# Nanobody substitutions at a site on a SinR-like protein

A tryptophan on a strand of the SinR-like protein from Enterobacterales lies in the middle of the site examined here. On one side is a helix bearing glutamate, arginine and lysines, and on the other are a histidine-bearing loop and a second helix. The binder is a 122-residue nanobody, numbered sequentially along its chain. All structures and outcomes are model predictions, and none is measured.

Target sequence: MARYIITYDLVNRKDYGPLIERIKKYRKWAHPLESVWIVMTDDSATKIRDDLKNCLDNDDKVLVMKTTQGASWSGLNNNVSEWIKNNPAS

Starting nanobody: QVQLQESGGGLVQAGGSLRLSCAASGTIDRIDRMGWYRQAPGKERELVAGILSSGYARYADSVKGRFTISRDNAKNTVYLQMNSLKPEDTAVYYCAVSPKDGYGTSEDFDYWGQGTQVTVSS

Predicted starting complex, target first:
């Protein structure tokens, strides 16, 4: 499994429910910031992006990036902090 | 806040069936994820099945094909139909729920029930 960061800019204030539901179908995810998610998956970054694009409009923006081991943060919920510690990049 | 009431546990012979129910009350329109966990004596609590408000369901490998999770969104109730029960399914079963949006993870839930005992005799 690899660890990915997912971030997006959704243009116009529409319901993001379908996108959030698609992300929650990954077995391992965290939601540290409003438009930022972390997932663990065997899928490639390209496959993740393609699956998320099915939930997006043409003017929406998404970035999917595989992370390395190094991470640092401040101000996250304790549950999210523990999840990041327990789910390192391989 | 959300309060959870489990029911349907009991004693059953191996090969039998039980149906667990868990009704949620309180701030009901904000519930998103619902699930069932179990804890056997001397073991860690483990996920049995989870379900999203859309009806998308996920199962632990040990129960696939035998257990079915479902929910009634109008009643904010989650069910676990347990078929072909085995002695190793003996545990306290807990329901759990999380609200719609929030800064959380796949591995935590905000509200937990008190648990219901399931005992499968050989």
């Amino acid at each position: 499994m690899a660890r990915y960061i997912i971030t997006y800019d959704l243009v116009n204030r529409k319901d993001y429910g379908p996108l959030i539901e698609r992300i929650k179908k990954y077995r391992k995810w965290a939601h540290p910031l409003e438009s930022v998610w972390i997932v663990m998956t065997d899928d490639s970054a390209t496959k993740i992006r393609d699956d998320l694009k099915n939930c997006l409009d043409n003017d929406d923006k998404v970035l999917v990036m595989k992370t390395t081991q190094g991470a640092s943060w401040s101000g996250l919920n304790n549950n999210v902090s523990e999840w990041i510690k327990n789910n390192p990049a391989s | 806040q959300v309060q959870l009431q489990e029911s349907g546990g009991g004693l059953v012979q191996a090969g039998g069936s039980l149906r667990l129910s868990c009704a949620a009350s309180g701030t009901i329109d904000r519930i998103d994820r619902m699930g069932w966990y179990r804890q056997a004596p001397g073991k860690e609590r483990e996920l049995v099945a989870g379900i999203l408000s859309s009806g998308y369901a996920r199962y632990a490998d040990s129960v696939k094909g035998r257990f079915t999770i479902s929910r009634d969104n109008a009643k904010n109730t989650v069910y676990l139909q347990m078929n072909s029960l085995k002695p190793e399914d003996t545990a306290v079963y807990y329901c759990a729920v999380s609200p719609k949006d929030g800064y959380g993870t796949s591995e935590d839930f905000d509200y937990w029930g008190q648990g219901t005992q399931v005992t499968v005799s050989s």

Each round makes substitutions in the template, the best binder so far.

## CDR2 and CDR1 at the charged helix

Round 1 puts threonine in place of Leu52 and asparagine in place of Arg58, both in CDR2. Leu52 rests on target Glu21 and Lys24, while Arg58 hydrogen-bonds to the target's Lys25 backbone and lies against its Arg27. The model says the pair strengthens the interface, and it becomes the template. Thr52 hydrogen-bonds to Glu21 and still touches Lys24, and Asn58 stays against Arg27. Binder Ser53 and Ser54 gain backbone bonds to Glu21, though binder Glu107 loses its salt bridge to target Lys28. Added hydrogen bonds and relief of arginine-arginine repulsion may both contribute.

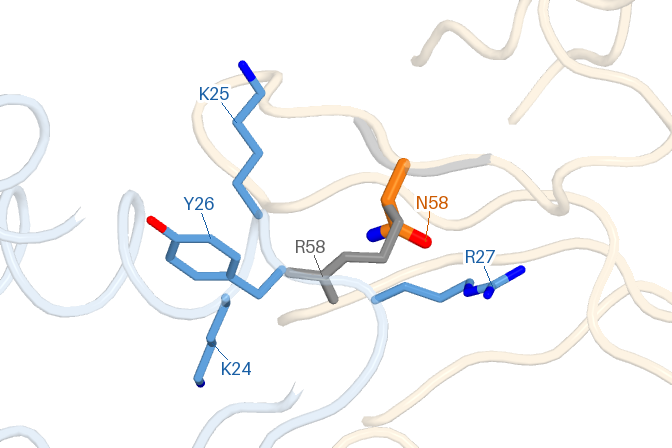
Asparagine in place of Arg58 near target Lys25 and Arg27, with the old side chain overlaid in gray, the new one orange and target residues blue. Each close-up shows one of several predicted models, with close polar atoms joined by dashes; the text goes by what most predictions agree on, which may be fewer bonds.

Round 2 puts asparagine in place of CDR1 Arg33, which rests on target Lys24 and Trp29, and phenylalanine in place of Tyr56, which covers target Glu21, Arg22 and Lys25. Predicted binding falls far below the template's. The model cannot place the variant reliably. Either the arginine's reach or the tyrosine's hydroxyl could matter.

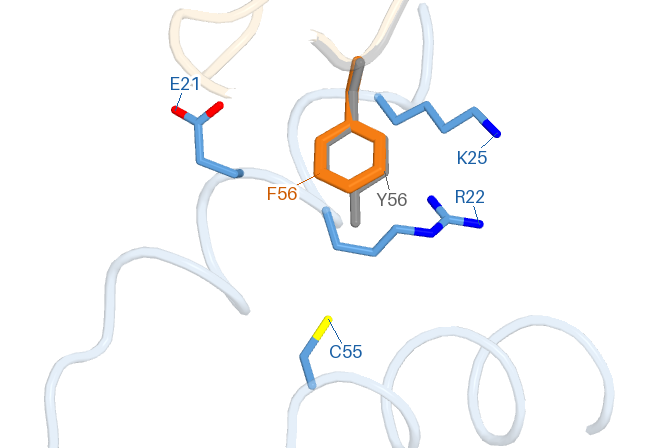
Phenylalanine in place of Tyr56, overlaid on the template's pose near target Glu21, Arg22 and Lys25.

## CDR3 along the strand and second helix

Round 3 puts tyrosine in place of Ser106, which hydrogen-bonds to the target backbone at Arg27 and Trp29 and touches Lys28. For this substitution, predicted binding is much lower. No dependable pose emerges, probably because a ring cannot fit where a small hydroxyl meets the strand.

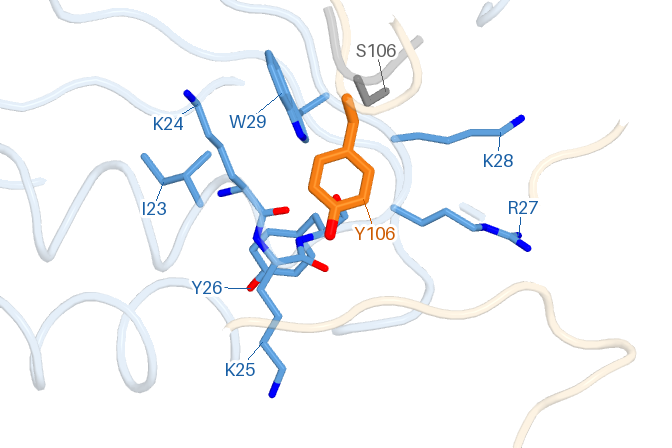
Tyrosine in place of Ser106, overlaid on the template's pose near target Arg27, Lys28 and Trp29.

Round 4 puts glutamate in place of Asp108, which hydrogen-bonds to target Asn79. The model says this greatly weakens the interface. The binder's placement becomes uncertain. Since the charge is unchanged, the extra length is the likely cause.

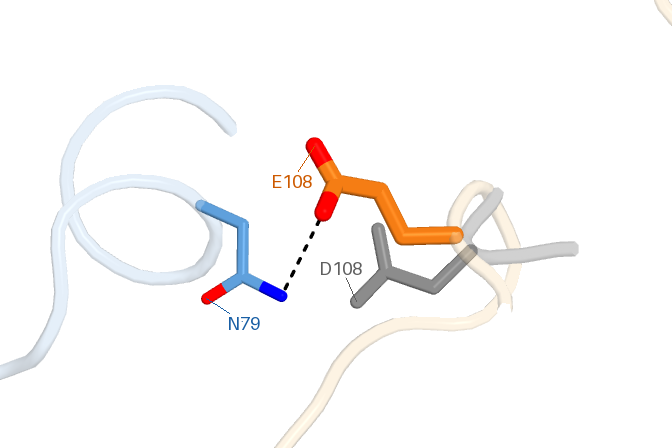
Glutamate in place of Asp108 beside target Asn79.

## CDR2 around Glu21 and Lys25

Round 5 puts leucine in place of Thr52, which hydrogen-bonds to target Glu21, and threonine in place of Ala57, which grazes target Lys25. Predicted binding is sharply down against the template. Leu52 touches Glu21 and Lys24 but offers no hydrogen bond, and Thr57 makes no lasting contact. Binder Ser53 also loses its backbone bond to Glu21. A thinner polar network may be responsible, though neither substitution is isolated.

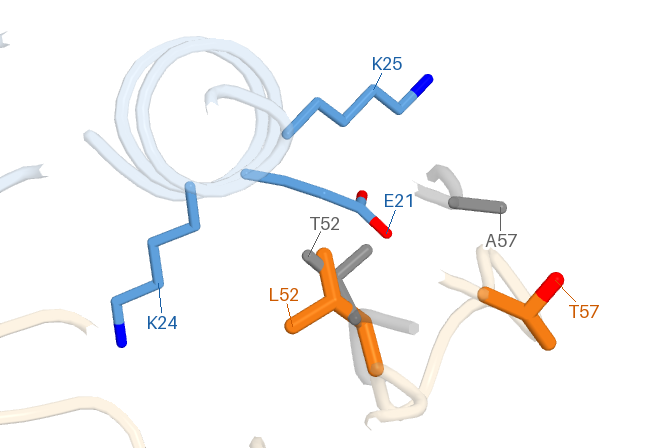
Leucine in place of Thr52 and threonine in place of Ala57, with target Glu21, Lys24 and Lys25.

Round 6 puts phenylalanine in place of Ala57, the residue that grazes target Lys25. For this substitution, predicted binding is higher, and it is carried forward. The Phe57 backbone and binder Asn58 now hydrogen-bond to Lys25, and framework Leu47 gains a backbone bond to target Arg27. The ring itself makes no evident target contact, so it may act by settling CDR2.

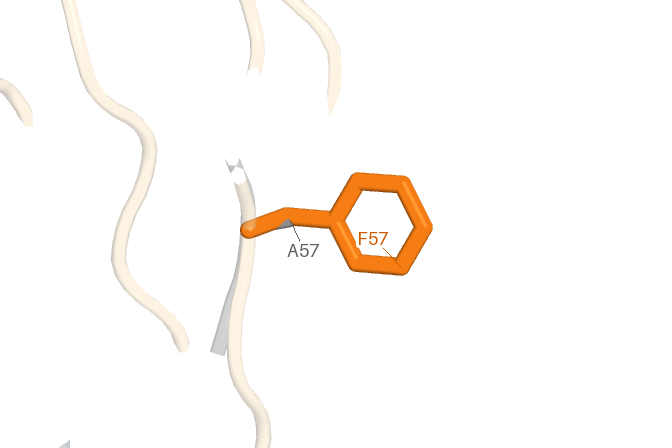
Phenylalanine in place of Ala57, with no target residue near enough to draw.

## CDR3 at Asn79 and His31

Round 7 puts glutamate in place of Asp108 on the new template, where the aspartate still hydrogen-bonds to target Asn79. The model says the interface is much weaker. Glu108 touches Asn79 without the hydrogen bond, again suggesting that the shorter acid fits better.

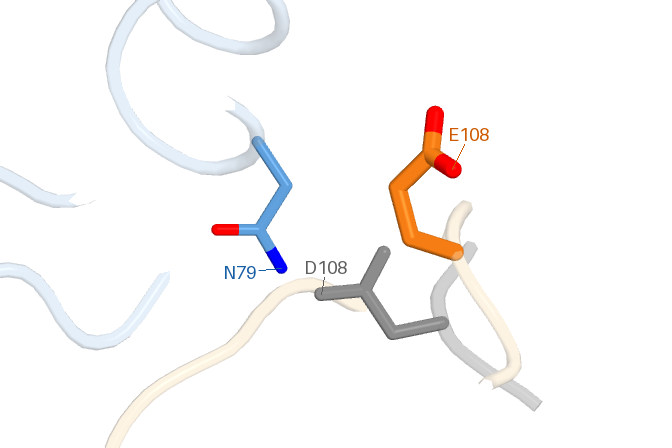
Glutamate in place of Asp108 next to target Asn79.

Round 8 puts arginine in place of Gly104, whose backbone pairs with that of target His31. Predicted binding is down against the template. Arg104 keeps the pairing and reaches target Trp29, but binder Gly102 loses its bond to His31. The side chain may shift the loop in this setting.

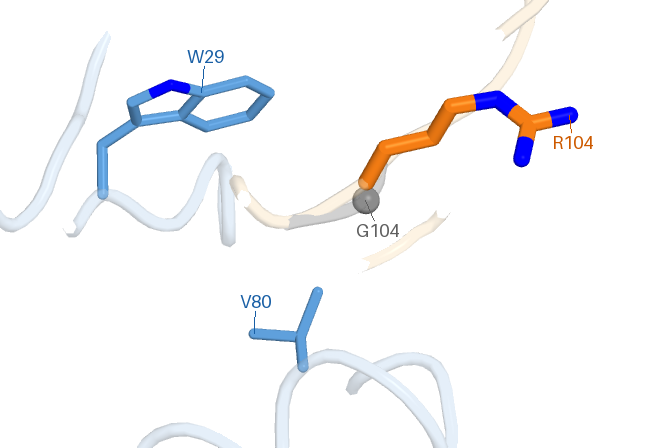
Arginine in place of Gly104, with target Trp29 and Val80.

Round 9 puts serine in place of Gly102, whose backbone hydrogen-bonds to target His31. For this substitution, predicted binding is far lower. Ser102 only brushes His31, and binder Leu47 loses its bond to target Arg27. These contacts do not clearly explain so large a drop.

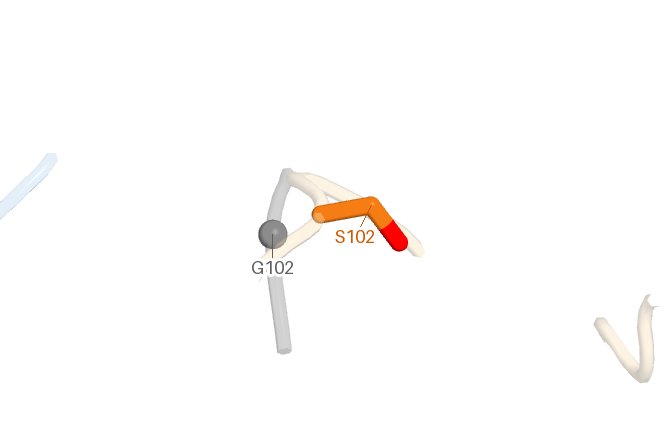
Serine in place of Gly102, with no target residue close enough to show.

## Side chains facing the two helices

Round 10 puts arginine in place of Tyr56, which lies across target Glu21, Arg22 and Lys25. The model says this severely weakens the interface. It finds no reliable pose, plausibly because a flexible cation replaces a flat ring beside two positive residues.

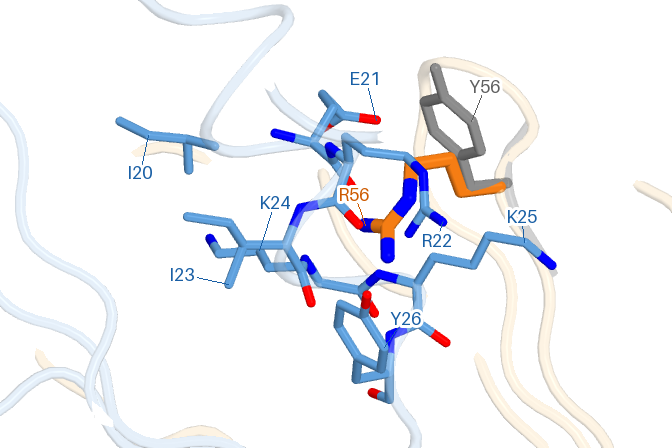
Arginine in place of Tyr56, overlaid on the template's pose near target Glu21, Arg22 and Lys25.

Round 11 puts methionine in place of both Arg33, which touches target Lys24 and Trp29, and Thr105, which nestles against target Ala30, Val80 and Trp83. Predicted binding drops steeply against the template. The pose is uncertain. Methionine may be too long for position 105, but losing Arg33 could also account for the result.

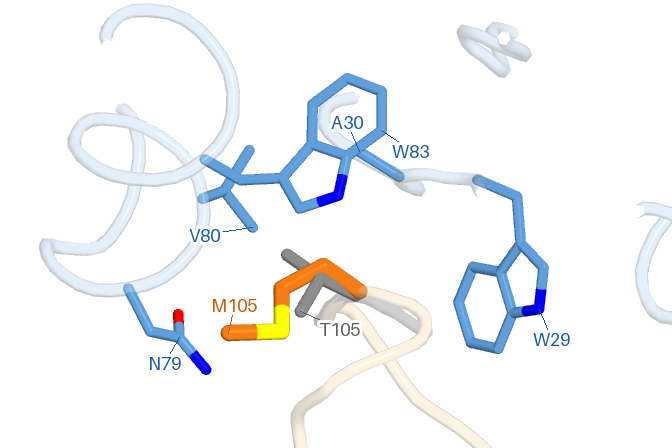
Methionine in place of Thr105, with target Ala30, Val80 and Trp83.

Round 12 puts arginine in place of Ser54, which hydrogen-bonds to target Glu21, and isoleucine in place of Tyr59, which grazes target Arg27. For this pair, predicted binding is about steady, and the template is retained. Arg54 forms salt bridges with target Asp15 and Glu21, while Ile59 remains peripheral. Exposed salt bridges may barely repay the cost of shedding water and ordering a long side chain.

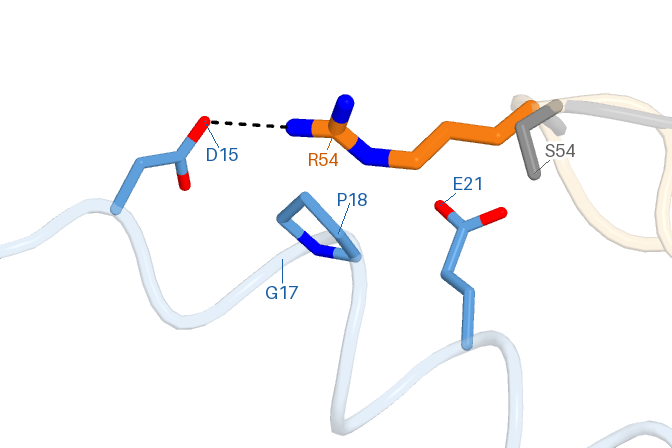
Arginine in place of Ser54, with target Asp15, Gly17, Pro18 and Glu21.

## The His31 loop and neighbouring contacts

Round 13 puts tyrosine in place of Gly102, bonded to target His31, and aspartate in place of Ser106, bonded to the target backbone at Arg27 and Trp29. The model says the pair greatly weakens the interface. No trustworthy pose results. Aspartate cannot donate hydrogen bonds as serine does, and tyrosine may crowd the loop.

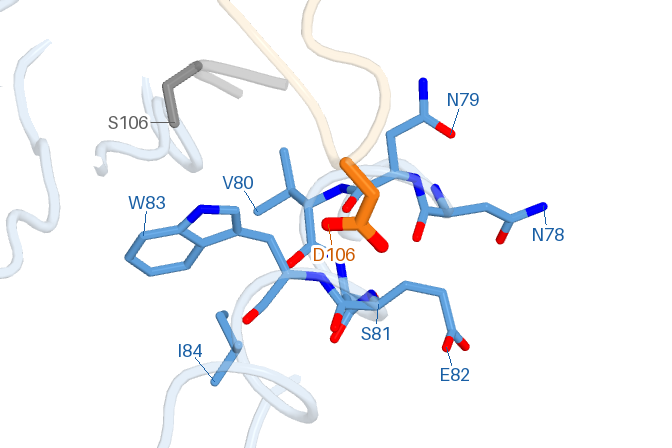
Aspartate in place of Ser106, overlaid on the template's pose, with target Asn79, Val80 and Trp83.

Round 14 puts glutamine in place of Ser53, which hydrogen-bonds to target Glu21, and phenylalanine in place of Gly104, paired with the target's His31 backbone. Predicted binding is far down against the template. Gln53 scarcely reaches Glu21, and Phe104 keeps the backbone pairing without adding contacts. The lost serine bond is one plausible cause.

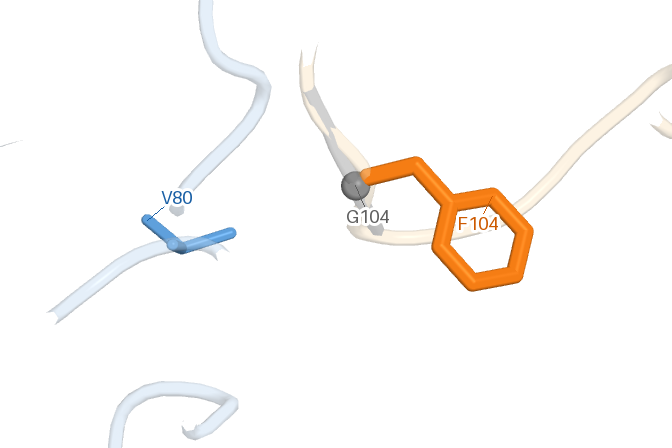
Phenylalanine in place of Gly104 near target Val80.

Round 15 puts alanine in place of Gly102 and arginine in place of Gly104, both of which bond to target His31 through their backbones. For this pair, predicted binding is higher, and it becomes the template. Ala102 only brushes His31, but Arg104 keeps its pairing and binder Tyr103 gains a backbone bond to that histidine. Arg104 alone lowered predicted binding, so alanine may help the loop accommodate it. Alanine alone is untested.

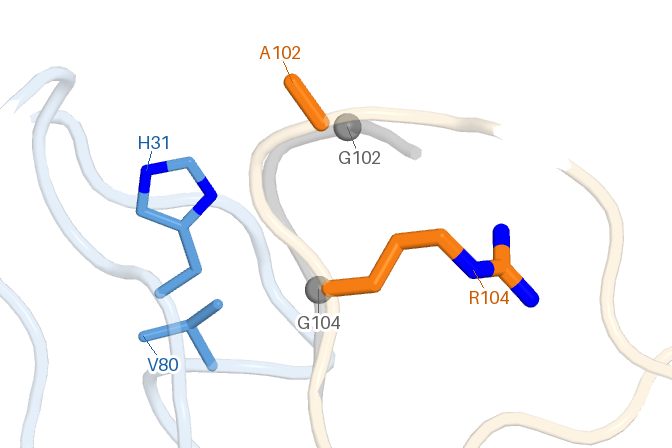
Alanine in place of Gly102 and arginine in place of Gly104, with target His31 and Val80.

Round 16 puts isoleucine in place of Asn58, which hydrogen-bonds to target Lys25 and Arg27, and valine in place of Thr105, set against target Ala30, Val80 and Trp83. The model says the interface is far weaker. It cannot settle on a pose. Both substitutions remove polar groups, and either loss could be responsible.

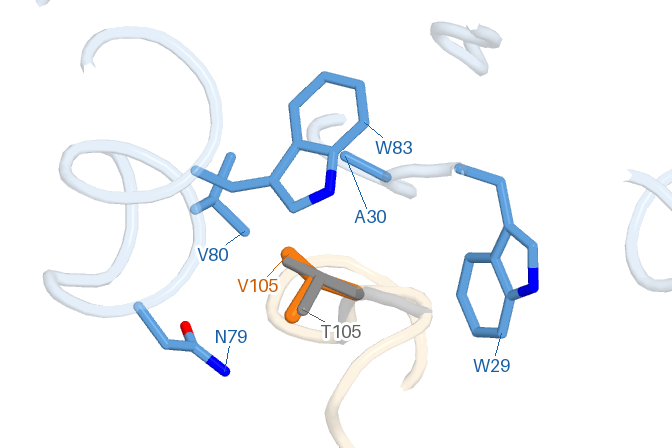
Valine in place of Thr105, with target Ala30, Val80 and Trp83.

## The interface as a whole

The best design is that of round 15, carrying Thr52, Phe57, Asn58, Ala102 and Arg104. Its interface is modelled with confidence, and its predicted binding is far above the starting nanobody's.

Final nanobody: QVQLQESGGGLVQAGGSLRLSCAASGTIDRIDRMGWYRQAPGKERELVAGITSSGYFNYADSVKGRFTISRDNAKNTVYLQMNSLKPEDTAVYYCAVSPKDAYRTSEDFDYWGQGTQVTVSS

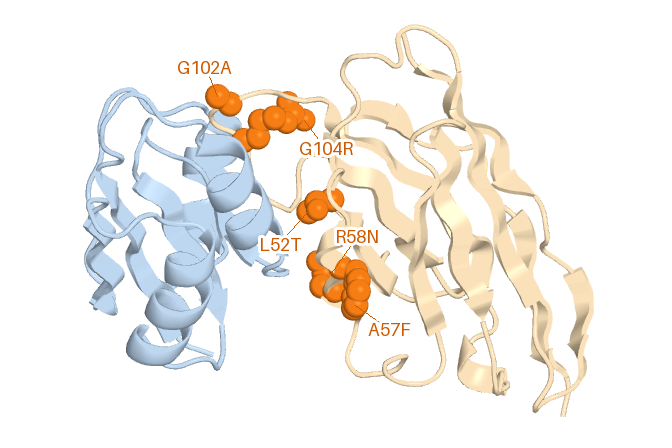
The final complex, with the target pale blue, the binder pale orange and side chains that differ from the start as orange spheres.

At the charged helix, the predictions favor small hydroxyl residues at binder positions 52 to 54 around target Glu21, with arginine apparently tolerated at 54. They favor tyrosine at 56, phenylalanine at 57 and neutral, polar asparagine at 58 beside target Lys25 and Arg27. Binder Asp32 pairs with target Lys24, and Arg33 covers target Trp29, although Arg33 is never tested alone.

In CDR3, they favor backbone bonds from Tyr103 and Arg104 to target His31, with Arg104 accompanied by Ala102. Compact polar residues complete the interface: Thr105 against target Val80 and Trp83, Ser106 on the strand backbone and Asp108 at target Asn79. The predictions argue against bulk at 106, extra length at 108, serine at 102 and positive charge at 56.